User: The target is the DRBM domain-containing protein from Amanita muscaria, and the binder is a nanobody. It covers a mixed surface: neighbouring strands, one side of a helix and a bit of loop. Binding effects here are estimated by computer from modelled structures; nothing is measured.
Target sequence: MSSQDQQQNQAQQVEHNRMWLNNFVQGRQLGNITYNDEENLQEQTWTATVQLNGTNIGTGQAGSKKGARENAAREGLAFLQSQHGN
Starting nanobody: QVQLVETGGGLVQTGGSLRLSCKASGRISYIFEMGWFRQAPGKERDFVAKIYHSGSITTYADSVKGRFTISRDNASNMVYLLMNNLKPEDTAVYYCAAEVTYLDSSGRASSEDYWGQGTQVTVSS

Backbone model:
Amino acid sequence: MSSQDQQQNQAQQVEHNRMWLNNFVQGRQLGNITYNDEENLQEQTWTATVQLNGTNIGTGQAGSKKGARENAAREGLAFLQSQHGN
Amino acid sequence: QVQLVETGGGLVQTGGSLRLSCKASGRISYIFEMGWFRQAPGKERDFVAKIYHSGSITTYADSVKGRFTISRDNASNMVYLLMNNLKPEDTAVYYCAAEVTYLDSSGRASSEDYWGQGTQVTVSS
């Protein structure tokens, strides 16, 4: 019994939506991904929007900037996949 | 190419409630955000509320926080504004607005803004 299965054991462990979105866009040469972040100090939340070439494709909210960007990337990736899912 | 149609306006007494609806139809791809603005006679058009595609992220003008609730149904391309505890100063034409994102065949994104024709809300004392 080898330990070469370690990568499979971690496959579902961490959100990687920013990585997946970037890979999707780069692999299809669609352009550049940018994020705009806004903090709400009273609610202790962050809202992120993600753009493809300056056009909004998703939003996300979380208690951290990183989490908000991950959630925005998840929405953006889902939108792009729905348009390219053939 | 997108048409926004508001309904639900009318006359209501102070303290009353109304629910506005807006349906988007036509060439719909991805409605990034929808929202409501209002314009009273002789005044500039003011922001009221907006809601992002997810349906869980909202923003309100301070003057309506706690009284108005925005929601959306992505399956039917509807946005709603539930207006409670209405005051005479809420009297205005209410406009629905949407930002829609499109992809071309190469996967490049662009956006368009759309506005409805408005619905009158009148709050009597």
Which residues make the contact?

Advisor: Numbering runs sequentially along each chain, not by an antibody scheme. On the target, the strands supply Thr47 to Gln61, the helix Glu75 to His84, and the loop Leu30. In the nanobody's CDR1, Tyr30 and Phe32 lie against the strands, and Tyr30 also reaches the helix. In CDR2, Tyr52 and Ile57 cover the target's Thr59 and His53 meets its Glu75. In CDR3, Glu99 and Thr101 bond to the target's Asn56, Leu103 rests on the helix, and Ala109 sits between Leu52 and Thr55. The best design so far is the baseline, and each step edits it.

User: Step 1 pairs p.Thr101His with p.Ala109Ser, both in CDR3. Thr101 touches the target's Thr55 and Phe79 and hydrogen-bonds to the backbone of Asn56. Ala109 touches Leu52 and Thr55, with a backbone hydrogen bond to Thr55. What happens?

Advisor: The pair is much less likely to bind, by the model, so the baseline stays. Neither new side chain gets a reliable placement. Perhaps both add polarity beside greasy target residues, but the two effects can't be separated.

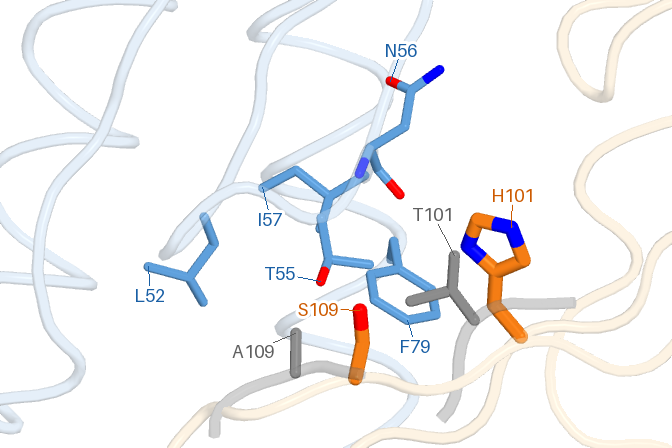
Close-up of p.Thr101His and p.Ala109Ser, with old side chains gray, new ones orange and the target's Leu52, Thr55, Asn56, Ile57 and Phe79 blue. Only one of the repeated predictions is pictured each time, with dashes for its possible hydrogen bonds; the text goes by what most predictions agree on, which may be fewer bonds.

User: Step 2 returns to Ala109 with p.Ala109Gln and adds p.Ser110Arg. Ser110 only grazes the target's Thr55. Does the longer pair fit?

Advisor: It is predicted to be harmful, and the baseline is kept. The model can't place either residue with confidence. Gln109 is larger and more polar than alanine, which may suit the spot beside Leu52 poorly; Arg110's share is unknown.

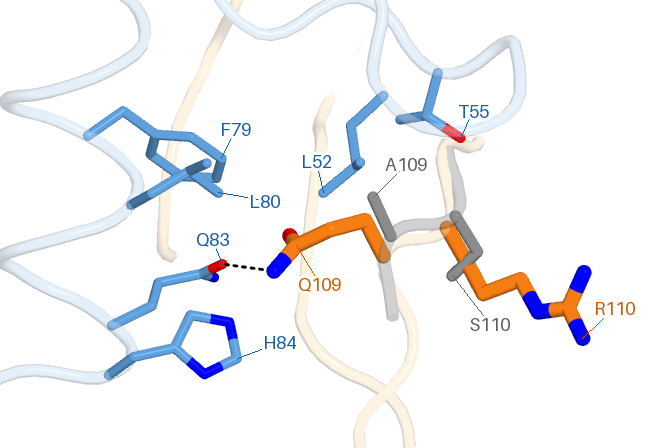
Close-up of p.Ala109Gln and p.Ser110Arg near the target's Leu52, Thr55, Phe79, Leu80, Gln83 and His84.

User: Step 3 combines p.Ile57Val in CDR2 with p.Leu103Tyr in CDR3. The binder's Ile57 covers the target's Thr59, Gly60 and Gln61; Leu103 lies on Phe79, Leu80 and Gln83. Both swaps stay fairly hydrophobic. Is that enough?

Advisor: No: the double swap is less likely to bind, by the model, and is dropped. The new contacts are too uncertain to describe. Valine is smaller than isoleucine and tyrosine bulkier than leucine, so either could spoil the fit.

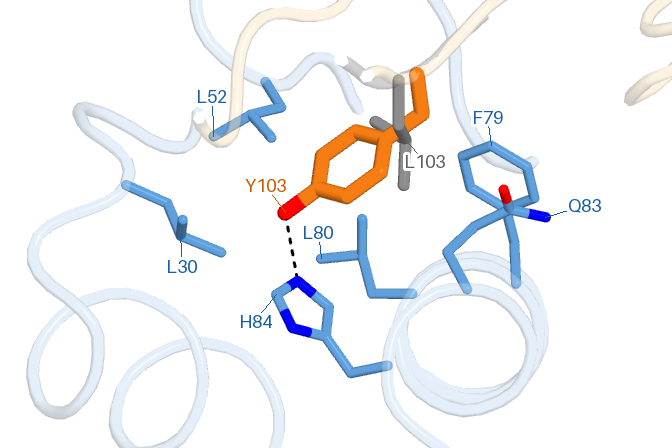
Close-up of p.Leu103Tyr beside the target's Leu30, Leu52, Phe79, Leu80, Gln83 and His84.

User: Step 4 tries p.Ile57Val again, now with p.Gly107Asp in CDR3. Gly107 lightly touches the target's Leu30, Leu52 and His84. Where does this land?

Advisor: Below the baseline, which stands: the pair is predicted to be harmful. Val57 keeps Thr59 but loses Gly60 and Gln61, and the binder's Phe32 lets go of Thr59. Asp107 does gain ground, meeting Leu30 and hydrogen-bonding to His84. The shorter side chain at 57 is a plausible cost, though not an isolated one.

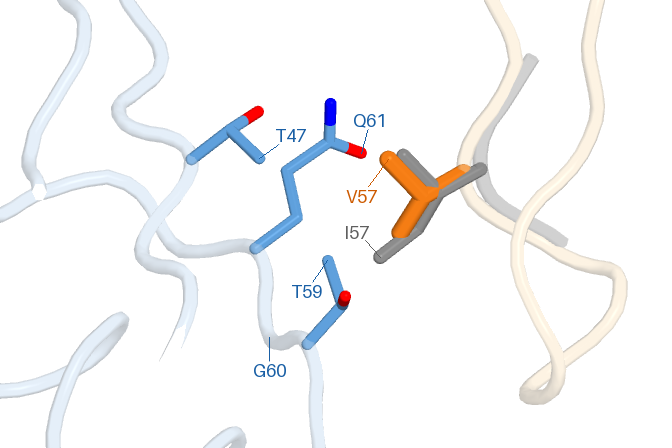
Close-up of p.Ile57Val against the target's Thr47, Thr59, Gly60 and Gln61.

User: Step 5 goes back to position 101 with p.Thr101Lys, plus p.Ser106Ala. Thr101 still has its contacts with the target's Thr55, Asn56 and Phe79, while Ser106 just brushes Leu30. How does a charge do there?

Advisor: The design is much less likely to bind, by the model, and isn't carried forward. Neither residue settles into a trustworthy position. Ser106 has little contact to lose, so suspicion falls on Lys101, whose long, charged side chain would sit near the target's greasy Phe79.

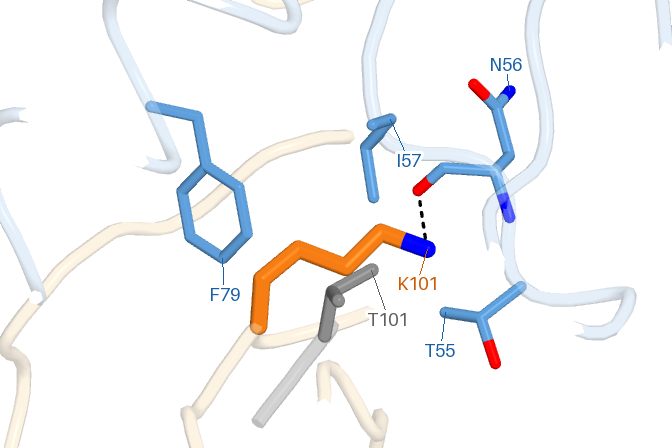
Close-up of p.Thr101Lys near the target's Thr55, Asn56, Ile57 and Phe79.

User: Step 6 makes p.Thr101Val, which gives up the side-chain hydrogen bond to Asn56's backbone, and brings back p.Ser110Arg. Is losing that bond costly?

Advisor: Apparently not. The pair is predicted to be helpful, and both swaps enter the baseline. Val101 still covers the target's Thr55 and Phe79, Arg110 merely skims Thr55, and the binder's Phe32 now also touches Ile57. Valine is close to threonine in size but less polar, which may suit Phe79 better.

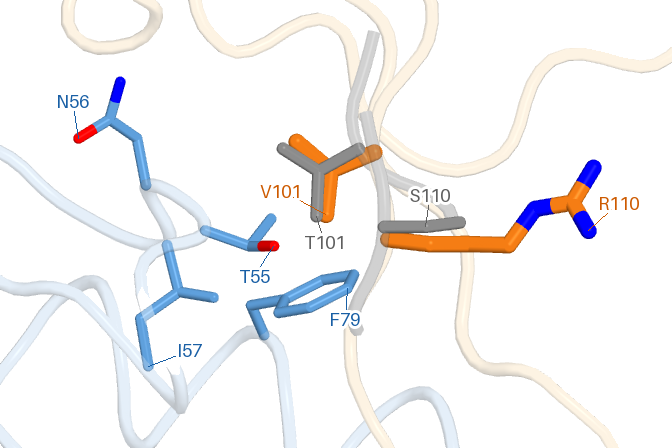
Close-up of p.Thr101Val and p.Ser110Arg with the target's Thr55, Asn56, Ile57 and Phe79.

User: Step 7 is p.Ile57Val with p.Arg110Lys. The binder's Ile57 covers the target's Thr59, Gly60 and Gln61; Arg110 grazes Thr55. Both changes look mild. Are they?

Advisor: Not by the model, which finds the design less likely to bind; the baseline holds. Val57 drops Gly60, and Lys110 touches Thr55 as lightly as arginine did. That hints at the lost bulk at 57, without clearing Lys110.

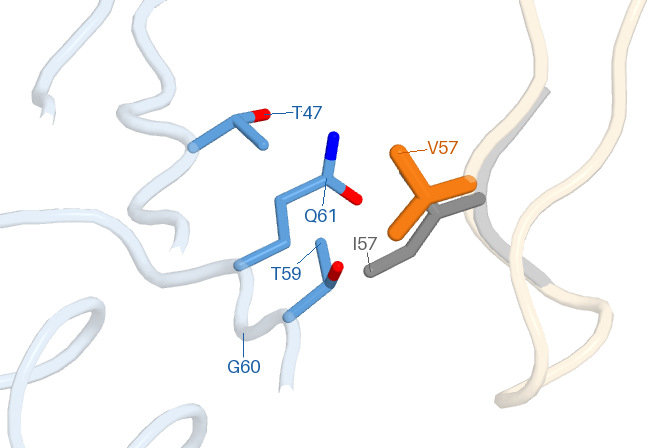
Close-up of p.Ile57Val with the target's Thr47, Thr59, Gly60 and Gln61.

User: Step 8 joins p.Ile57Val to p.Val100Ile. Val100, in CDR3, has no steady contact with the target. Does a different partner change the picture?

Advisor: The prediction is again harmful, and neither swap is kept. Val57 now has only light contact with the target's Thr47, Thr59 and Gln61, and Ile100 still makes none that lasts. The weaker cover at 57 is the likelier reason.

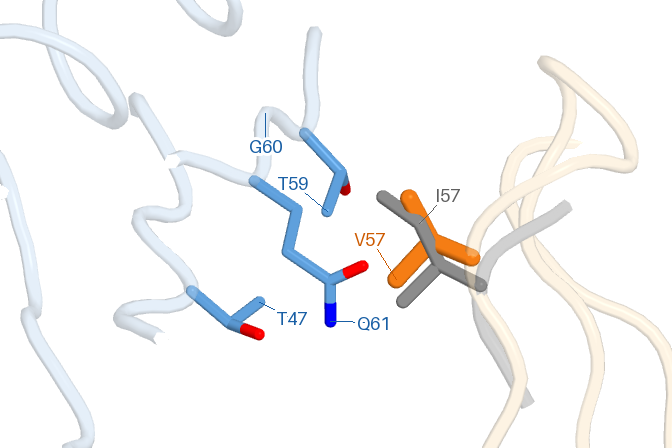
Close-up of p.Ile57Val in another pairing, with the target's Thr47, Thr59, Gly60 and Gln61.

User: Step 9 moves to CDR1 with p.Phe32Met, alongside p.Gly107Ala. Phe32 lies across the target's Thr49, Asn56, Ile57, Gly58 and Thr59. Gly107 lightly touches Leu30, Leu52 and His84. Can a flexible side chain replace the ring?

Advisor: The pair is less likely to bind, by the model, so Phe32 and Gly107 remain. Met32 reaches only Asn56 and Ile57, and Ala107 only grazes Leu30. Tyr30 loses its contacts with the target's Ile57, and Glu99 its bond to Asn56. New hydrogen bonds, from His53 to Glu75 and from Leu103's backbone to Gln83, don't make up for this. Losing the broad, flat ring may be what hurts.

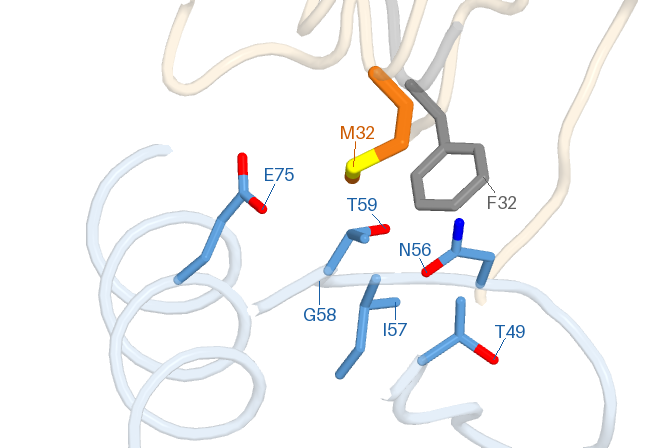
Close-up of p.Phe32Met with the target's Thr49, Asn56, Ile57, Gly58, Thr59 and Glu75.

User: Step 10 sets p.Tyr30His beside p.Ile57Gln. Tyr30 touches the target's Ile57 and Phe79 and hydrogen-bonds to Ile57's backbone and to Glu75. The binder's own Ile57 still covers Thr59, Gly60 and Gln61. What do two more polar residues do?

Advisor: They make the design much less likely to bind, by the model, and the baseline is unchanged. No dependable contacts emerge for either. Both swaps trade hydrophobic surface for polarity, a reasonable suspect, but the blame can't be divided.

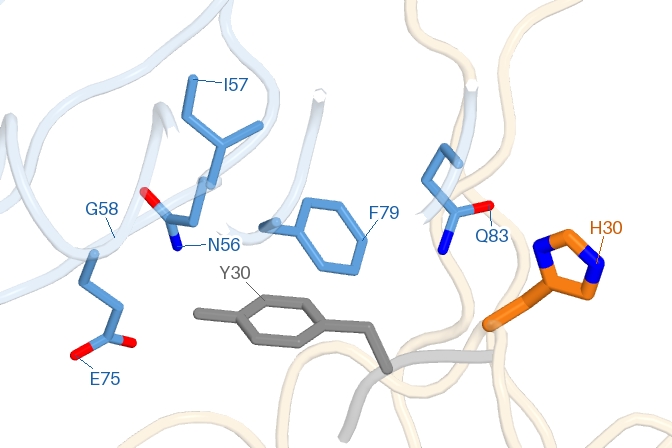
Close-up of p.Tyr30His near the target's Asn56, Ile57, Gly58, Glu75, Phe79 and Gln83.

User: Step 11 uses p.Ile57Leu, equal in size to isoleucine, with p.Leu103Gln. Leu103 currently touches the target's Phe79 and Gln83. Does the pair hold?

Advisor: It is predicted to be harmful and is set aside. Leu57 keeps all three of the old contacts, and Gln103 meets Phe79 and Leu80, but Ala109 loses Leu52. Polar glutamine on a greasy patch may be the weak point, though the contacts alone don't settle it.

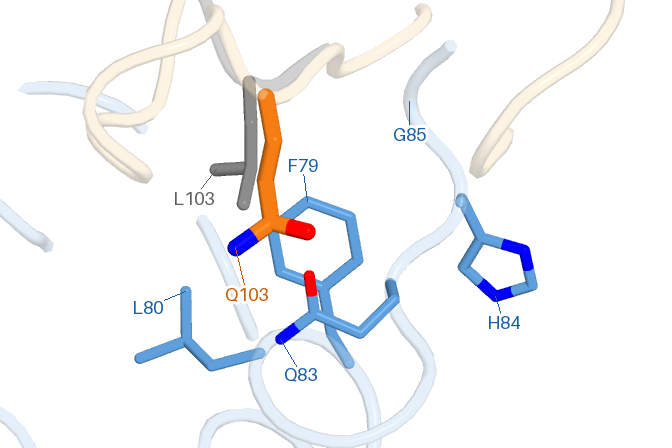
Close-up of p.Leu103Gln with the target's Phe79, Leu80, Gln83, His84 and Gly85.

User: Step 12 tests p.Ser29Leu in CDR1 and p.Ser54Glu in CDR2. Ser29 hydrogen-bonds to the target's Gln83; Ser54 barely meets Glu75. Which way does it go?

Advisor: Sharply down: the pair is much less likely to bind, by the model, and both serines stay. Leu29 has no lasting contact, so the bond to Gln83 is gone. Glu54 skims Thr59 and Glu75, where two negative charges may repel.

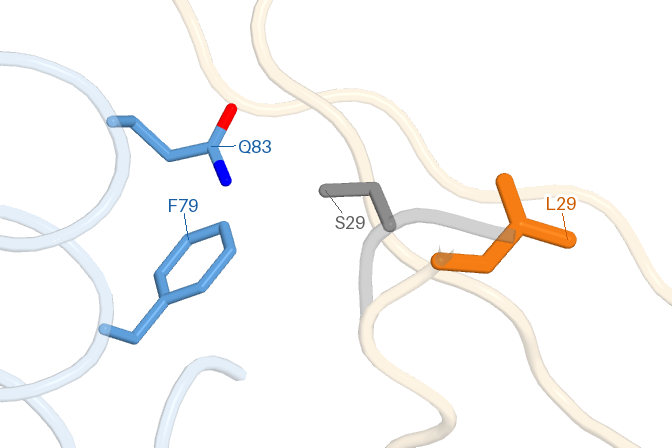
Close-up of p.Ser29Leu near the target's Phe79 and Gln83.

User: Step 13 brings in two tryptophans, p.Tyr30Trp and p.Tyr102Trp. Tyr30 has its contacts with the target's Ile57 and Phe79 and its hydrogen bonds to Ile57 and Glu75; Tyr102 has no steady contact. Is the extra bulk tolerated?

Advisor: More than tolerated: the pair is predicted to be helpful, and both tryptophans join the baseline. Trp30 shifts to the helix, against Ala78, Phe79 and Ser82, while Trp102 lightly meets Phe79 and Gln83. The backbones of Ser54 and Leu103 gain hydrogen bonds to Glu75 and Gln83. In exchange, Phe32 loses Thr59, Val101 loses Thr55 and Glu99 loses Asn56. Larger aromatic surface on the helix may explain the gain, with credit shared.

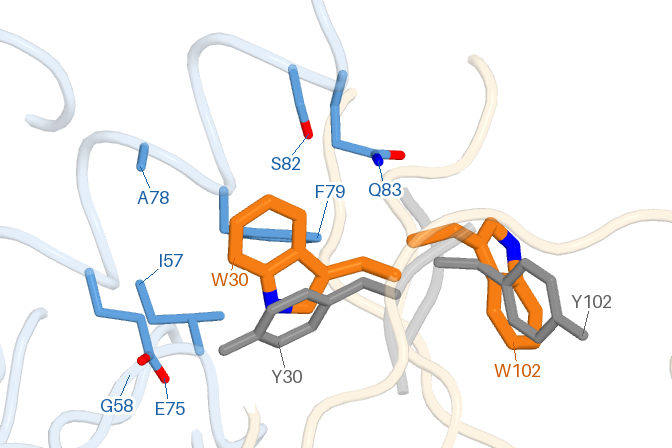
Close-up of p.Tyr30Trp and p.Tyr102Trp with the target's Ile57, Gly58, Glu75, Ala78, Phe79, Ser82 and Gln83.

User: Step 14 revisits p.Gly107Asp, now with p.Asp113Thr. Gly107 only grazes the target's Leu30, and Asp113 has no steady contact. Does the new setting matter?

Advisor: This time the design is more likely to bind, by the model, and both swaps are carried forward. Asp107 sits more firmly against Leu30; Thr113 still touches nothing steadily. That one contact hardly explains the gain, and the two swaps aren't separated.

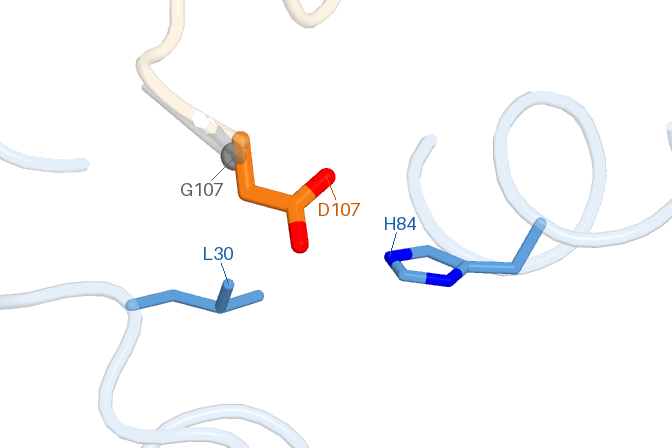
Close-up of p.Gly107Asp with the target's Leu30 and His84.

User: Step 15 swaps p.Asp107Tyr and p.Ala109Asp. Asp107 rests on the target's Leu30; Ala109 has Leu52 and Thr55, plus its backbone bond. Does a bigger contact at 107 pay?

Advisor: The outcome is much less likely to bind, by the model, and the baseline stays. Yet Tyr107 reaches Phe24, Leu30 and His84, with a hydrogen bond to His84, and Glu99 regains its bond to Asn56. Asp109 keeps Thr55 but loses Leu52, and a charge beside that greasy residue is a likely problem. Trp30 also drifts from Ala78 and Ser82 towards Ile57 and Glu75.

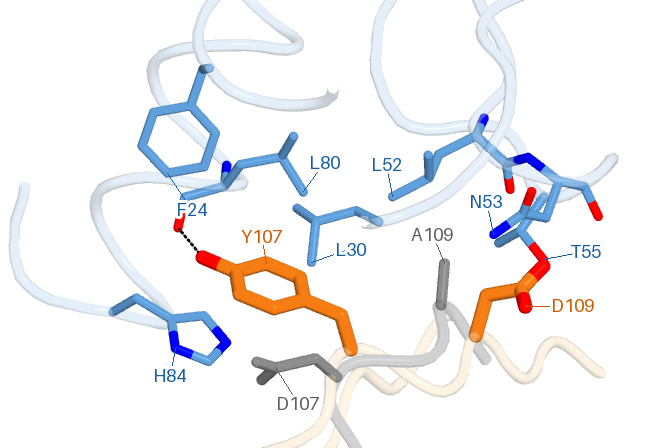
Close-up of p.Asp107Tyr and p.Ala109Asp with the target's Phe24, Leu30, Leu52, Asn53, Thr55, Leu80 and His84.

User: Step 16 takes p.Val101Leu with p.Ser111His. Val101 touches the target's Phe79, and Ser111 skims Thr55. Is a slightly larger hydrophobic residue welcome at 101?

Advisor: The pair is predicted to be strongly harmful, so Val101 and Ser111 stay. The model gives no firm position for either replacement. Leucine's extra length may crowd a tight spot, but His111 could share the blame.

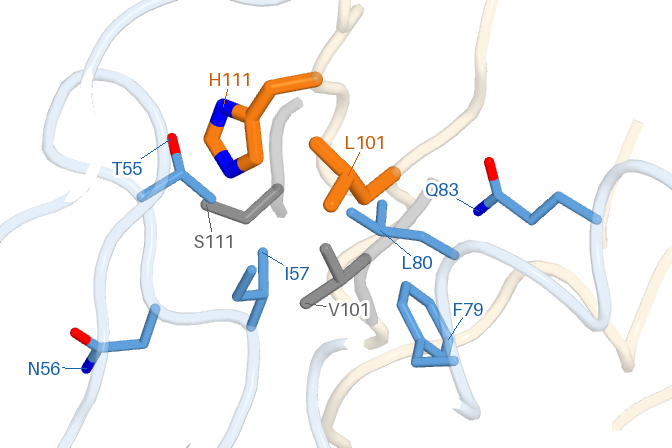
Close-up of p.Val101Leu and p.Ser111His near the target's Thr55, Asn56, Ile57, Phe79, Leu80 and Gln83.

User: Step 17 couples p.Phe32Leu with p.Ala109Tyr. Phe32 covers the target's Thr49, Asn56, Ile57 and Gly58; Ala109 holds Leu52 and Thr55. What does the large ring at 109 do?

Advisor: It makes many contacts, but the design is much less likely to bind, by the model, and is dropped. Tyr109 meets Leu52, Phe79, Leu80, Gln83 and His84, bonding to the last, but gives up Thr55. Leu103 loses Phe79 and Leu80, and Asp107 loses Leu30, so the bulky ring probably displaces its neighbours. Leu32 keeps only Asn56 and Ile57.

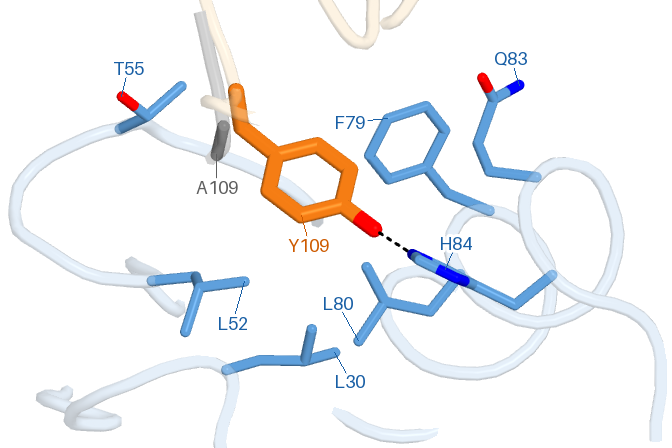
Close-up of p.Ala109Tyr with the target's Leu30, Leu52, Thr55, Phe79, Leu80, Gln83 and His84.

User: Step 18 makes p.Trp102Phe and p.Arg110Tyr. Trp102 lightly touches the target's Phe79 and Gln83; Arg110 grazes Thr55. Do such slight contacts count?

Advisor: The pair is predicted to be harmful, and the baseline is retained. Phe102 loses its steady contact, and Tyr110 only grazes Thr55. Ser29 loses its bond to Gln83, and Trp30 leaves Ala78 and Ser82 for Ile57 and Glu75. The smaller ring at 102 may loosen the hold on the helix.

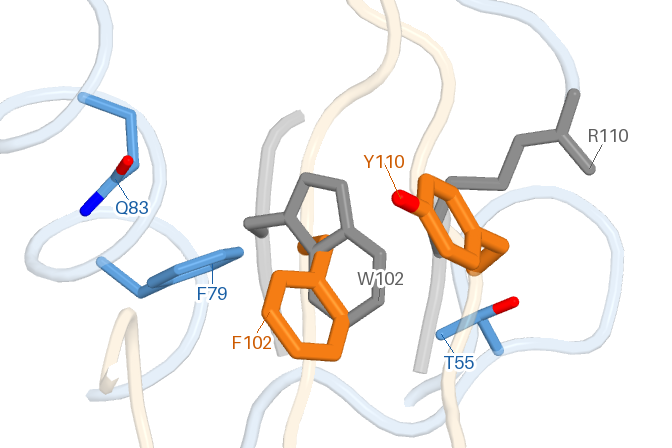
Close-up of p.Trp102Phe and p.Arg110Tyr with the target's Thr55, Phe79 and Gln83.

User: Which design is best overall?

Advisor: The one from step 14, much more likely to bind than the start, by the model. It carries p.Tyr30Trp, p.Thr101Val, p.Tyr102Trp, p.Gly107Asp, p.Ser110Arg and p.Asp113Thr.
Best design: QVQLVETGGGLVQTGGSLRLSCKASGRISWIFEMGWFRQAPGKERDFVAKIYHSGSITTYADSVKGRFTISRDNASNMVYLLMNNLKPEDTAVYYCAAEVVWLDSSDRARSETYWGQGTQVTVSS

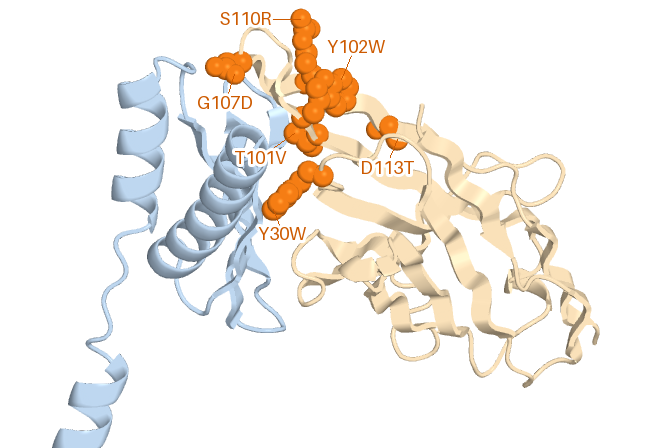
The whole complex, with the target pale blue, the nanobody pale orange and the side chains that differ from the start shown as orange spheres.

User: What does this target want from a binder?

Advisor: The predictions favor greasy, well-fitted side chains over its strands and helix. Position 30 suits a large aromatic residue, with tryptophan ahead of tyrosine, and position 32 does best as phenylalanine. At 57, isoleucine is the safest choice: valine, leucine and glutamine all appear in losing pairs. Leucine at 103 suits the helix, and valine at 101 beats threonine, while histidine, lysine and leucine there all coincide with large losses. Position 109 favors small alanine; serine, glutamine, aspartate and tyrosine all fare badly. Ser29 is worth keeping for its bond to the target's Gln83, and aspartate at 107 can help in the right setting. Best avoided are charge or extra polarity beside the target's Leu52 and Phe79, added negative charge near its Glu75, and bulk that pushes neighbours away, even when it adds contacts. Since every step changes two residues, these are leanings, not isolated effects.